Nanobody design against a YdaS family helix-turn-helix protein from Burkholderiales

Target sequence: MSTHNPSVPAIQEAIRRAGGTQSALARLLGKKQPHIYKWLHSRNPLRPENCRAIELATGVRRQDLRPDDWWVHWPELAAPAQTPTQEAEHA

Starting nanobody, numbered sequentially along the chain: QVQLQESGGGTVQPGGSLKLSCSAAPESSYIINSMGWFRQAPGQEREFVAGISWRSGSTYYADSVKGRFTISRDNAMNAVYLQMNSVKAEDTAVYYCAASVRRRSSSYPYSELYWGQGTQVTVSS

Structure prediction before any mutation:
């Protein structure tokens, strides 16, 4: 098993949530099964746009699909939710 | 559980330097994915400053600090450092250390984000 692609464990969880097959995940994403196969065998982490698509379809989070550097791509996910500044200014 | 301890904040003159430190104390069941720094000035959203991948050592910087700040790490001590050079008034903020971690034995590598309590940096003219 390749450990140099940190996306693989989360992709495998997305497959499980989709129904347990690569074809089931592909169907949810509007893609073909060979796309999922390529993702699982890639040396590179899953591209950010595909992380967002998997999250939308399965609930597997982008942070888990790119655990080494997700906050670079989506820094808004790192900042805790807080009262919007506009509301505080209106008070 | 992961505990983060920040230090090194304070007052510095424009053009000066300051070094921030953060040590992580993760329970043995946790693995660090990455660590980094965010900052928040009054009335502003918290913004990314710098980050470093724990496995690869790759570093990332916000454009506003590139060339002035350097992030580094000590894997043995589970520590990350932010060397702040050529500081400007705009760098005044509370600086927060952050750590992205996962559980070692989980079949699903759920990432958890932990924050320090923050350390004030004030650039005073």
């Amino acid at each position: 098993m390749s450990t140099h692609n940190p996306s693989v464990p989360a992709i495998q969880e997305a497959i499980r949530r989709a129904g347990g097959t690569q074809s089931a995940l592909a169907r949810l994403l509007g893609k073909k099964q060979p796309h999922i196969y390529k993702w699982l065998h890639s040396r590179n982490p899953l591209r950010p746009e595909n992380c967002r698509a998997i999250e939308l379809a399965t609930g597997v989070r982008r942070q888990d699909l790119r655990p080494d550097d997700w906050w670079v791509h989506w820094p808004e996910l790192a900042a805790p939710a807080q009262t919007p500044t506009q509301e505080a200014e209106h008070a | 559980q992961v505990q983060l301890q920040e230090s090194g904040g304070g007052t510095v003159q424009p053009g000066g330097s300051l070094k921030l430190s953060c040590s992580a104390a993760p329970e043995s069941s946790y693995i660090i994915n990455s660590m980094g720094w965010f900052r928040q000035a009054p009335g502003q959203e918290r913004e990314f400053v710098a980050g470093i991948s724990w496995r690869s050592g790759s570093t990332y910087y916000a454009d506003s600090v590139k060339g002035r700040f350097t992030i580094s790490r000590d894997n043995a001590m589970n520590a990350v450092y932010l060397q702040m050079n050529s500081v400007k008034a705009e760098d005044t903020a509370v600086y927060y250390c952050a750590a992205s971690v996962r559980r070692r034995s989980s079949s699903y590598p759920y990432s958890e984000l932990y924050w320090g309590q923050g350390t004030q940096v004030t650039v005073s003219s």

All structures and binding outcomes here are computed predictions, and none comes from an experiment.

Variant 1. Tyr108→Phe, in the binder's CDR3, makes no appreciable difference to predicted complex formation. Tyr108 lies against the target's helical residues Ala10, Glu13 and Asp64 and hydrogen-bonds to Asp64. Phenylalanine gives up that bond but covers the same surface, suggesting that the hydroxyl adds little here. The starting sequence remains the working design.

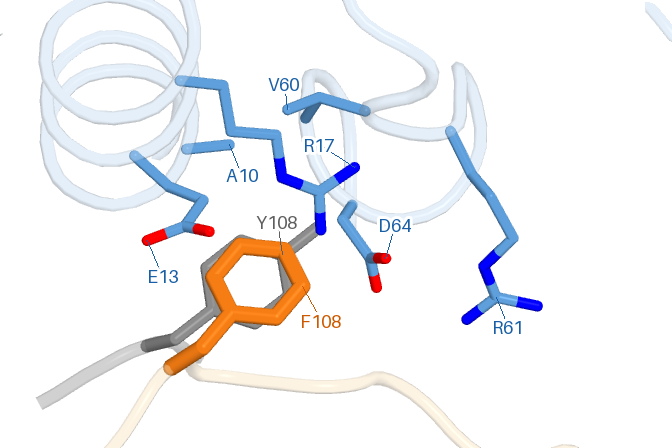
Tyr108→Phe near target Ala10, Glu13 and Asp64, with the old side chain gray, the new one orange and target residues blue. Only one of the repeated predictions is pictured each time, with dashes for its possible hydrogen bonds; the text counts only contacts that most of the models share.

Variant 2. The Ser34→Ala/Tyr60→Phe/Tyr110→Arg form is predicted to grip the target more tightly. In CDR1, Ala34 trades a hydrogen bond to the target's Asp68 backbone for simple contact, while staying against target Trp71. In CDR2, Phe60 still covers target Asp69 and Val72, and framework Phe48 now reaches Trp71. In CDR3, Arg110 replaces a hydrogen bond to target Arg61 with a nearby like charge. These contacts do not readily explain the gain, and no one mutation can be credited. All three enter the working design.

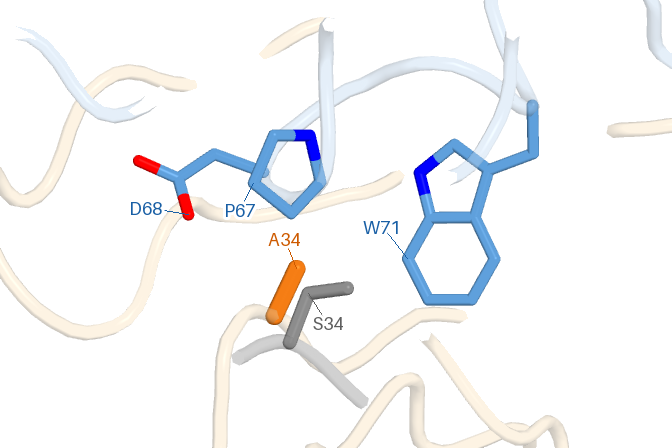
Ser34→Ala beside target Pro67, Asp68 and Trp71.

Variant 3. Ser53→Asp/Arg110→Lys/Leu113→Ala performs far worse than the working design in the prediction. No reliable binding arrangement emerges, so only the old contacts offer clues. Ser53 in CDR2 touches target Asp68, which could repel an aspartate. Leu113 in CDR3 rests on target Trp70, Trp71 and Ala78, a hydrophobic patch that alanine would cover poorly. Lys110 keeps the positive charge. The mutations are discarded.

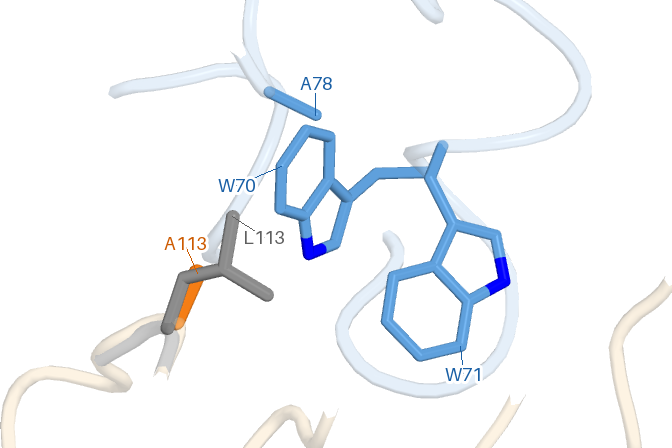
Leu113→Ala, laid onto the earlier design's pose, with target Trp70, Trp71 and Ala78.

Variant 4. It would seem that Ser53→Tyr/Ser111→Gln leaves predicted affinity much lower. Tyr53 still touches target Asp68. In CDR3, Gln111 keeps its backbone hydrogen bonds to target Arg61 and Asp64, but loses serine's bond to the Gln63 backbone and leans toward Asp64 and Pro67. The binder's Asn33, Ala34 and Phe60 also lose contacts, so the larger side chains may be unsettling the fit. Neither is kept.

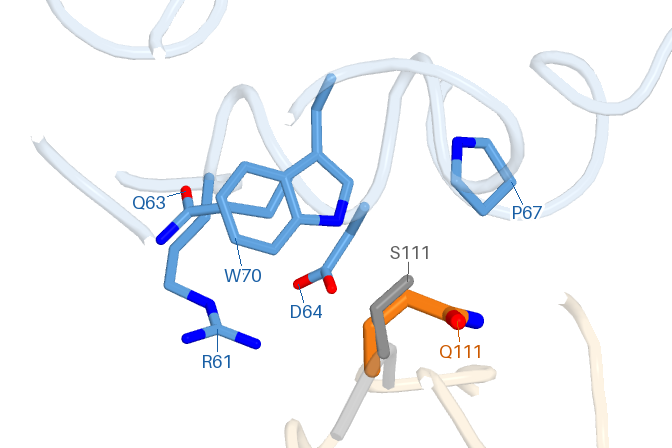
Ser111→Gln among target Arg61, Gln63, Asp64 and Pro67.

Variant 5. For Ser107→Asp/Arg110→Tyr/Leu113→Ser, all in CDR3, the computed consequence is a large loss of binding. Position 107 makes no lasting contact in either form, and the restored Tyr110 only grazes target Arg61 and Asp64. Ser113 scarcely reaches the target tryptophans that leucine covered, and the binder's Ser100 and Ser111 lose hydrogen bonds. Uncovering the hydrophobic patch is a plausible cause, though it is not tested alone. The working design stands.

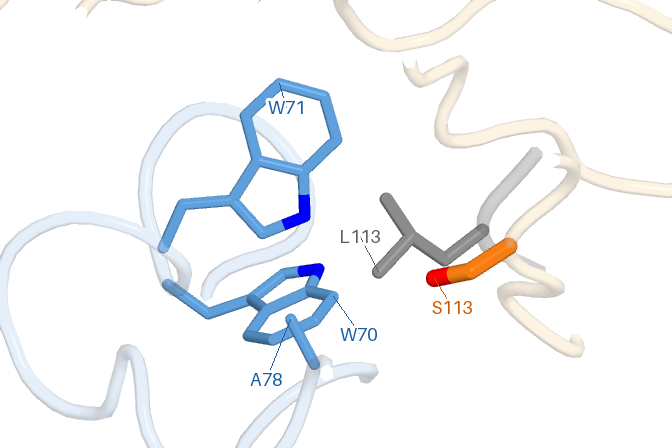
Leu113→Ser opposite target Trp70, Trp71 and Ala78.

Variant 6. The Asn33→Gln/Ser53→His/Ala98→Ile form is expected to hold the target far less tightly. The original residues, one in each CDR, touch target Pro67, Asp68 and Trp71 respectively. Each replacement is larger, so crowding is possible, but the model finds no dependable placement of the binder in which to check this. The set is dropped.

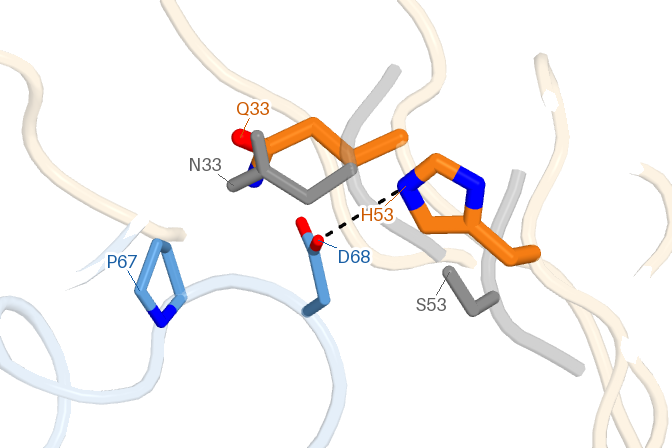
Ser53→His and Asn33→Gln near target Pro67 and Asp68.

Variant 7. Asn33→Ser/Phe60→Tyr does better against the target than the working design, as modelled. The smaller Ser33 keeps the contact with target Pro67. Tyrosine, back at position 60, adds a hydrogen bond to target Asp69 while its ring still covers Asp69 and Val72. The binder's Ser53 gains a bond to the Asp68 backbone, although Ser100 loses one to the Pro67 backbone. Better polar pairing with this acidic target loop may explain the gain. Both mutations are carried forward.

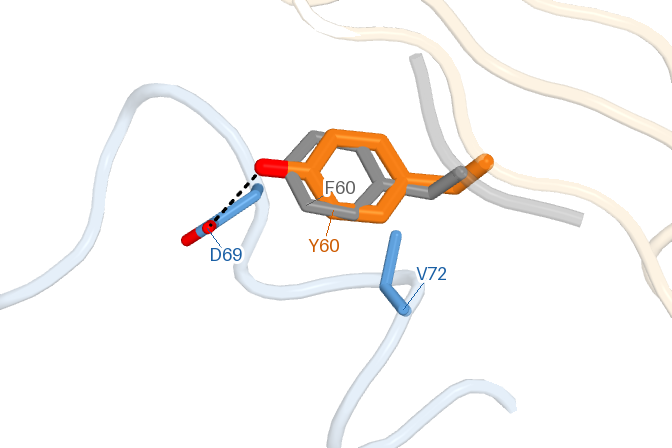
Phe60→Tyr beside target Asp69 and Val72.

Variant 8. Arg102→Tyr, in CDR3, appears to leave predicted affinity much lower. Arginine only brushes target Pro67, and tyrosine makes no persistent contact. The binder's Ser53 loses its bond to the Asp68 backbone, but Ser33 gains a hydrogen bond and Arg55 a salt bridge, so the contacts hardly explain so large a drop. Arginine's charge may help near the acidic loop, or it may support the shape of CDR3. Arg102 stays.

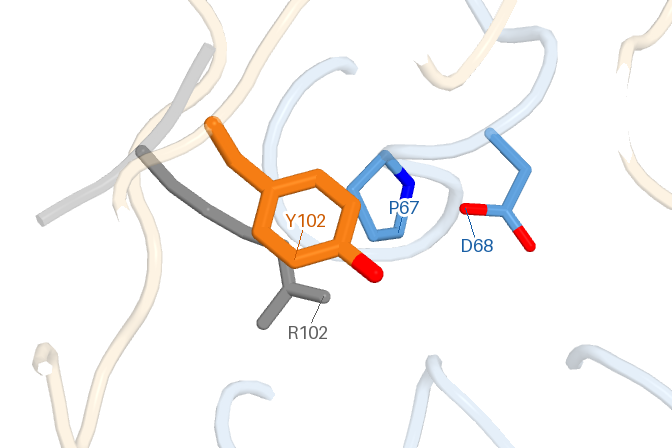
Arg102→Tyr near target Pro67 and Asp68.

Variant 9. Arg55→Leu/Pro109→Arg brings a large loss in predicted complex formation. In CDR2, Arg55 skims target His4 and Asn5, whereas leucine finds no stable partner. In CDR3, Pro109 sits against target Pro9, while arginine leaves it and only grazes Asp64. The binder's Ser33, Ser53 and Tyr60 also lose interactions with the target's Pro67–Asp69 loop. Proline may supply rigidity as well as a nonpolar contact, but the two mutations cannot be separated. Both are rejected.

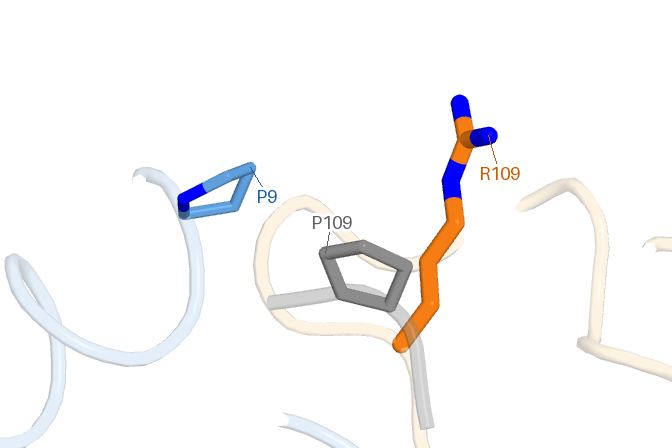
Pro109→Arg beside target Pro9.

Variant 10. With Ser111→Arg, the binder's computed grip on the target is far weaker. Like glutamine earlier, arginine preserves the backbone bonds to target Arg61 and Asp64, but abandons Gln63 and lies against Pro67. The binder's Ser33 loses Pro67 and Ala98 loses Trp71. This lone mutation suggests that the site suits a short side chain able to hydrogen-bond to the Gln63 backbone. Ser111 is retained.

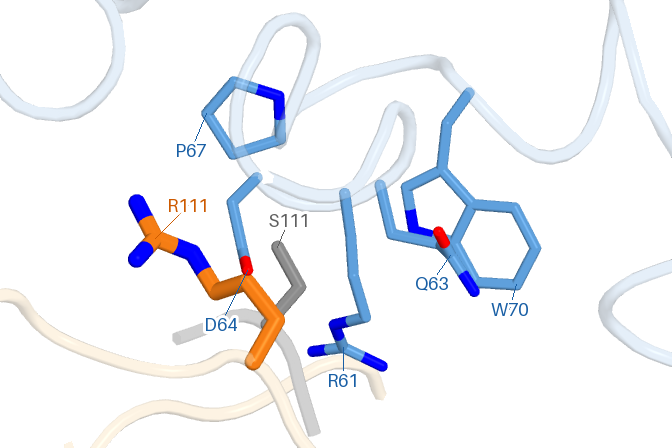
Ser111→Arg among target Arg61, Gln63, Asp64 and Pro67.

Variant 11. Gly51→Ala, in CDR2, falls far below the working design in predicted binding. The added methyl group turns a marginal contact with target Trp71 into a real one. However, the binder's Ser33 leaves Pro67, and Ser53 and Tyr60 lose their hydrogen bonds to the Asp68 backbone and Asp69. A purely nonpolar addition here seems to cost more along that loop than it earns at the tryptophan. It is not adopted.

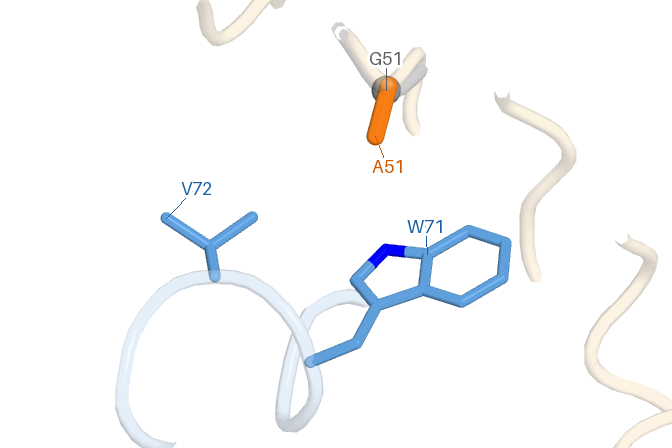
Gly51→Ala next to target Trp71 and Val72.

Variant 12. Ala34→Gly/Pro109→Leu/Ser111→Gly evidently lowers modelled affinity a great deal. Gly34 retains only faint contact with target Asp68 and Trp71, and Leu109 leaves Pro9. Gly111 keeps the backbone bond to Asp64 but loses Arg61 and Gln63. New contacts elsewhere, including the binder's Phe48 with target Pro75, do not compensate. Adding glycines and removing a proline may also loosen the binder's loops. The working design is unchanged.

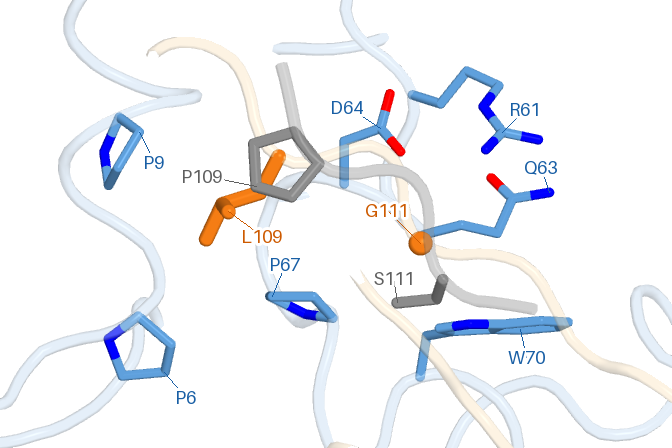
Ser111→Gly and Pro109→Leu near target Pro9, Arg61, Gln63 and Asp64.

Variant 13. The predicted effect of Gly36→Gln, at the end of CDR1, is a loss of binding. Glutamine presses against target Trp71, which glycine hardly reaches, and the binder's Tyr60 also comes to touch it. Meanwhile framework Phe38 loses Trp71, Ser33 loses Pro67 and Tyr60 loses its bond to Asp69. The long side chain probably intrudes on space the tryptophan needs. Gly36 stays.

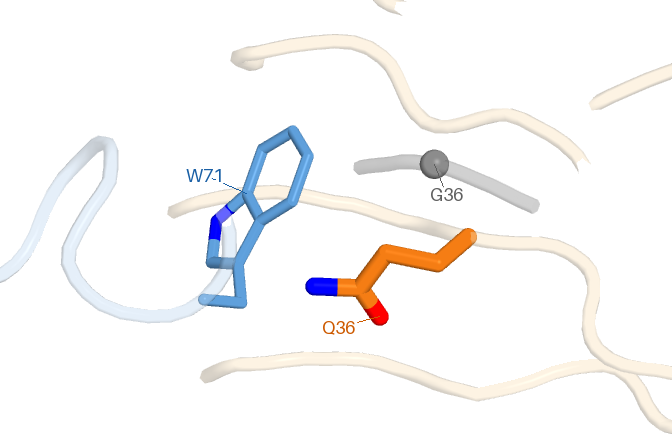
Gly36→Gln against target Trp71.

Variant 14. The Gly51→Ser form is predicted to hold the target more tightly. Serine contacts target Trp71, as alanine did, but also hydrogen-bonds to it, and the interactions with the Pro67–Asp69 loop survive. Since the two residues differ only by a hydroxyl, that bond plausibly holds the tryptophan in a compatible position. At the edge, the binder's framework Glu45 gains target Ala81, and Arg46 moves from Pro80 to Ala79. Ser51 joins the working design.

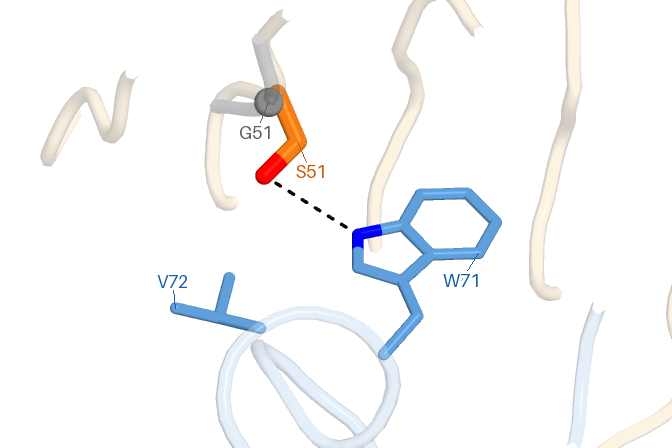
Gly51→Ser next to target Trp71 and Val72.

Variant 15. Ser33→Pro/Ala34→Gln/Ser53→Phe fares far worse than the working design in the calculation, which settles on no trustworthy complex. The small original residues fit against target Pro67, Asp68 and Trp71. Proline could distort CDR1, glutamine could crowd Trp71, and phenylalanine lacks the hydroxyl that suits the Asp68 backbone, but these remain conjectures. None is kept.

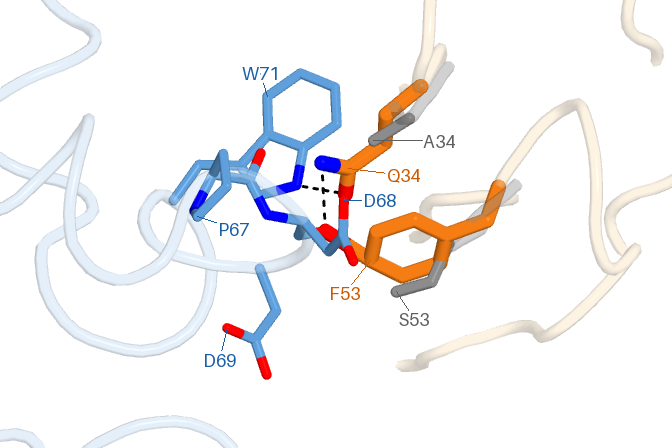
Ala34→Gln and Ser53→Phe near target Pro67, Asp68, Asp69 and Trp71.

Variant 16. It would seem that Ser33→Arg/Leu113→Lys sharply reduces expected affinity. Arg33 keeps target Pro67 and adds a salt bridge to Asp68. Lys113 still touches target Trp70 and Ala78 but loses Trp71, and brings a charge to a hydrophobic patch. The binder shifts on the target, and its Glu45, Arg46 and Arg102 lose contacts. The salt bridge is apparently not enough to offset this, and the pair is discarded.

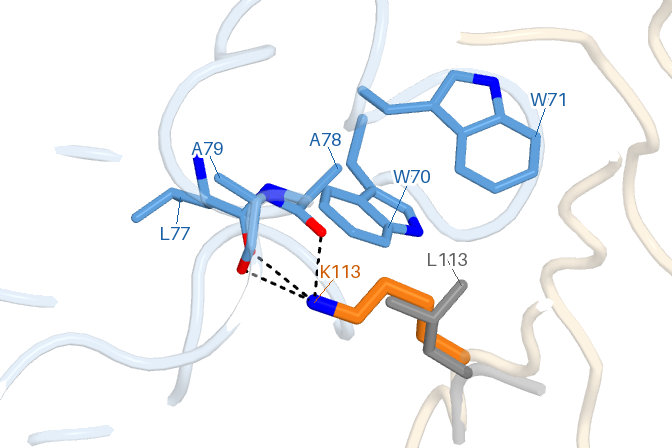
Leu113→Lys with target Trp70, Trp71 and Ala78.

Variant 17. Leu113→Ile leaves predicted complex formation about where it was. Isoleucine covers the same target residues, Trp70, Trp71 and Ala78, with only peripheral changes at the binder's Glu45 and Arg46. Hydrophobic bulk seems to matter more here than exact branching. The working design keeps leucine.

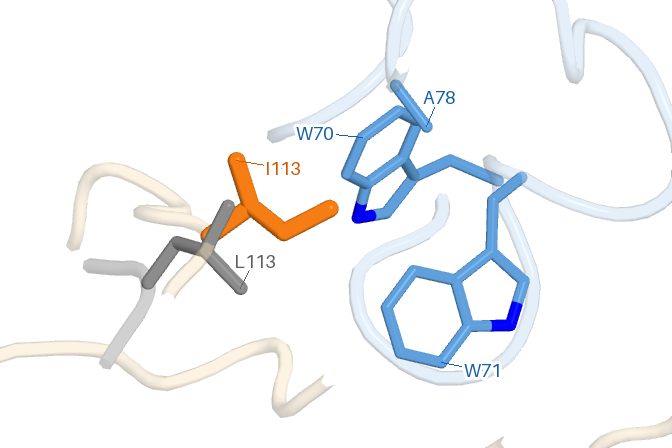
Leu113→Ile against target Trp70, Trp71 and Ala78.

The best design is variant 14, which differs from the start by Asn33→Ser/Ser34→Ala/Gly51→Ser/Tyr110→Arg. It is predicted to bind far better than the starting nanobody, with a confidently modelled interface.

Final sequence: QVQLQESGGGTVQPGGSLKLSCSAAPESSYIISAMGWFRQAPGQEREFVASISWRSGSTYYADSVKGRFTISRDNAMNAVYLQMNSVKAEDTAVYYCAASVRRRSSSYPRSELYWGQGTQVTVSS

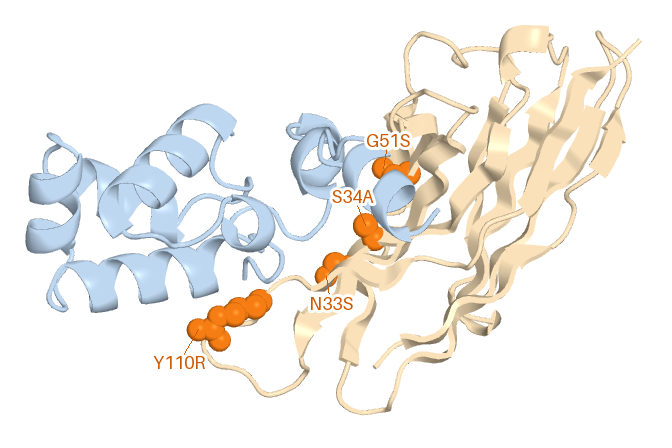
The whole final complex, with the target pale blue, the binder pale orange and side chains that differ from the start as orange spheres.

The predictions favor a close fit around the target's Trp71. The binder lines this site with small residues at 34, 36, 98 and 100, an aromatic Phe38 and a serine at 51, where the hydroxyl appears decisive. Leucine or isoleucine at 113 covers the adjoining Trp70 and Ala78.

Along the target's Pro67–Asp69 loop, the models favor serines at binder positions 33 and 53 and tyrosine at 60, although these are only varied in combinations. Arg102 is worth keeping despite its modest contact. On the neighboring helices, the preferred CDR3 has tyrosine or phenylalanine at 108, proline at 109 against target Pro9, and serine at 111 to engage target Arg61, Gln63 and Asp64. The separate value of Arg110 is unresolved.

The single mutations that predictions most clearly disfavor are binder Gln36, Ala51, Tyr102 and Arg111. Evidence from combinations also argues against replacing Ser53 or Pro109, and against small or charged residues at 113. An added contact or salt bridge is not expected to help if it costs the binder its hold on Trp71 or the acidic loop beside it.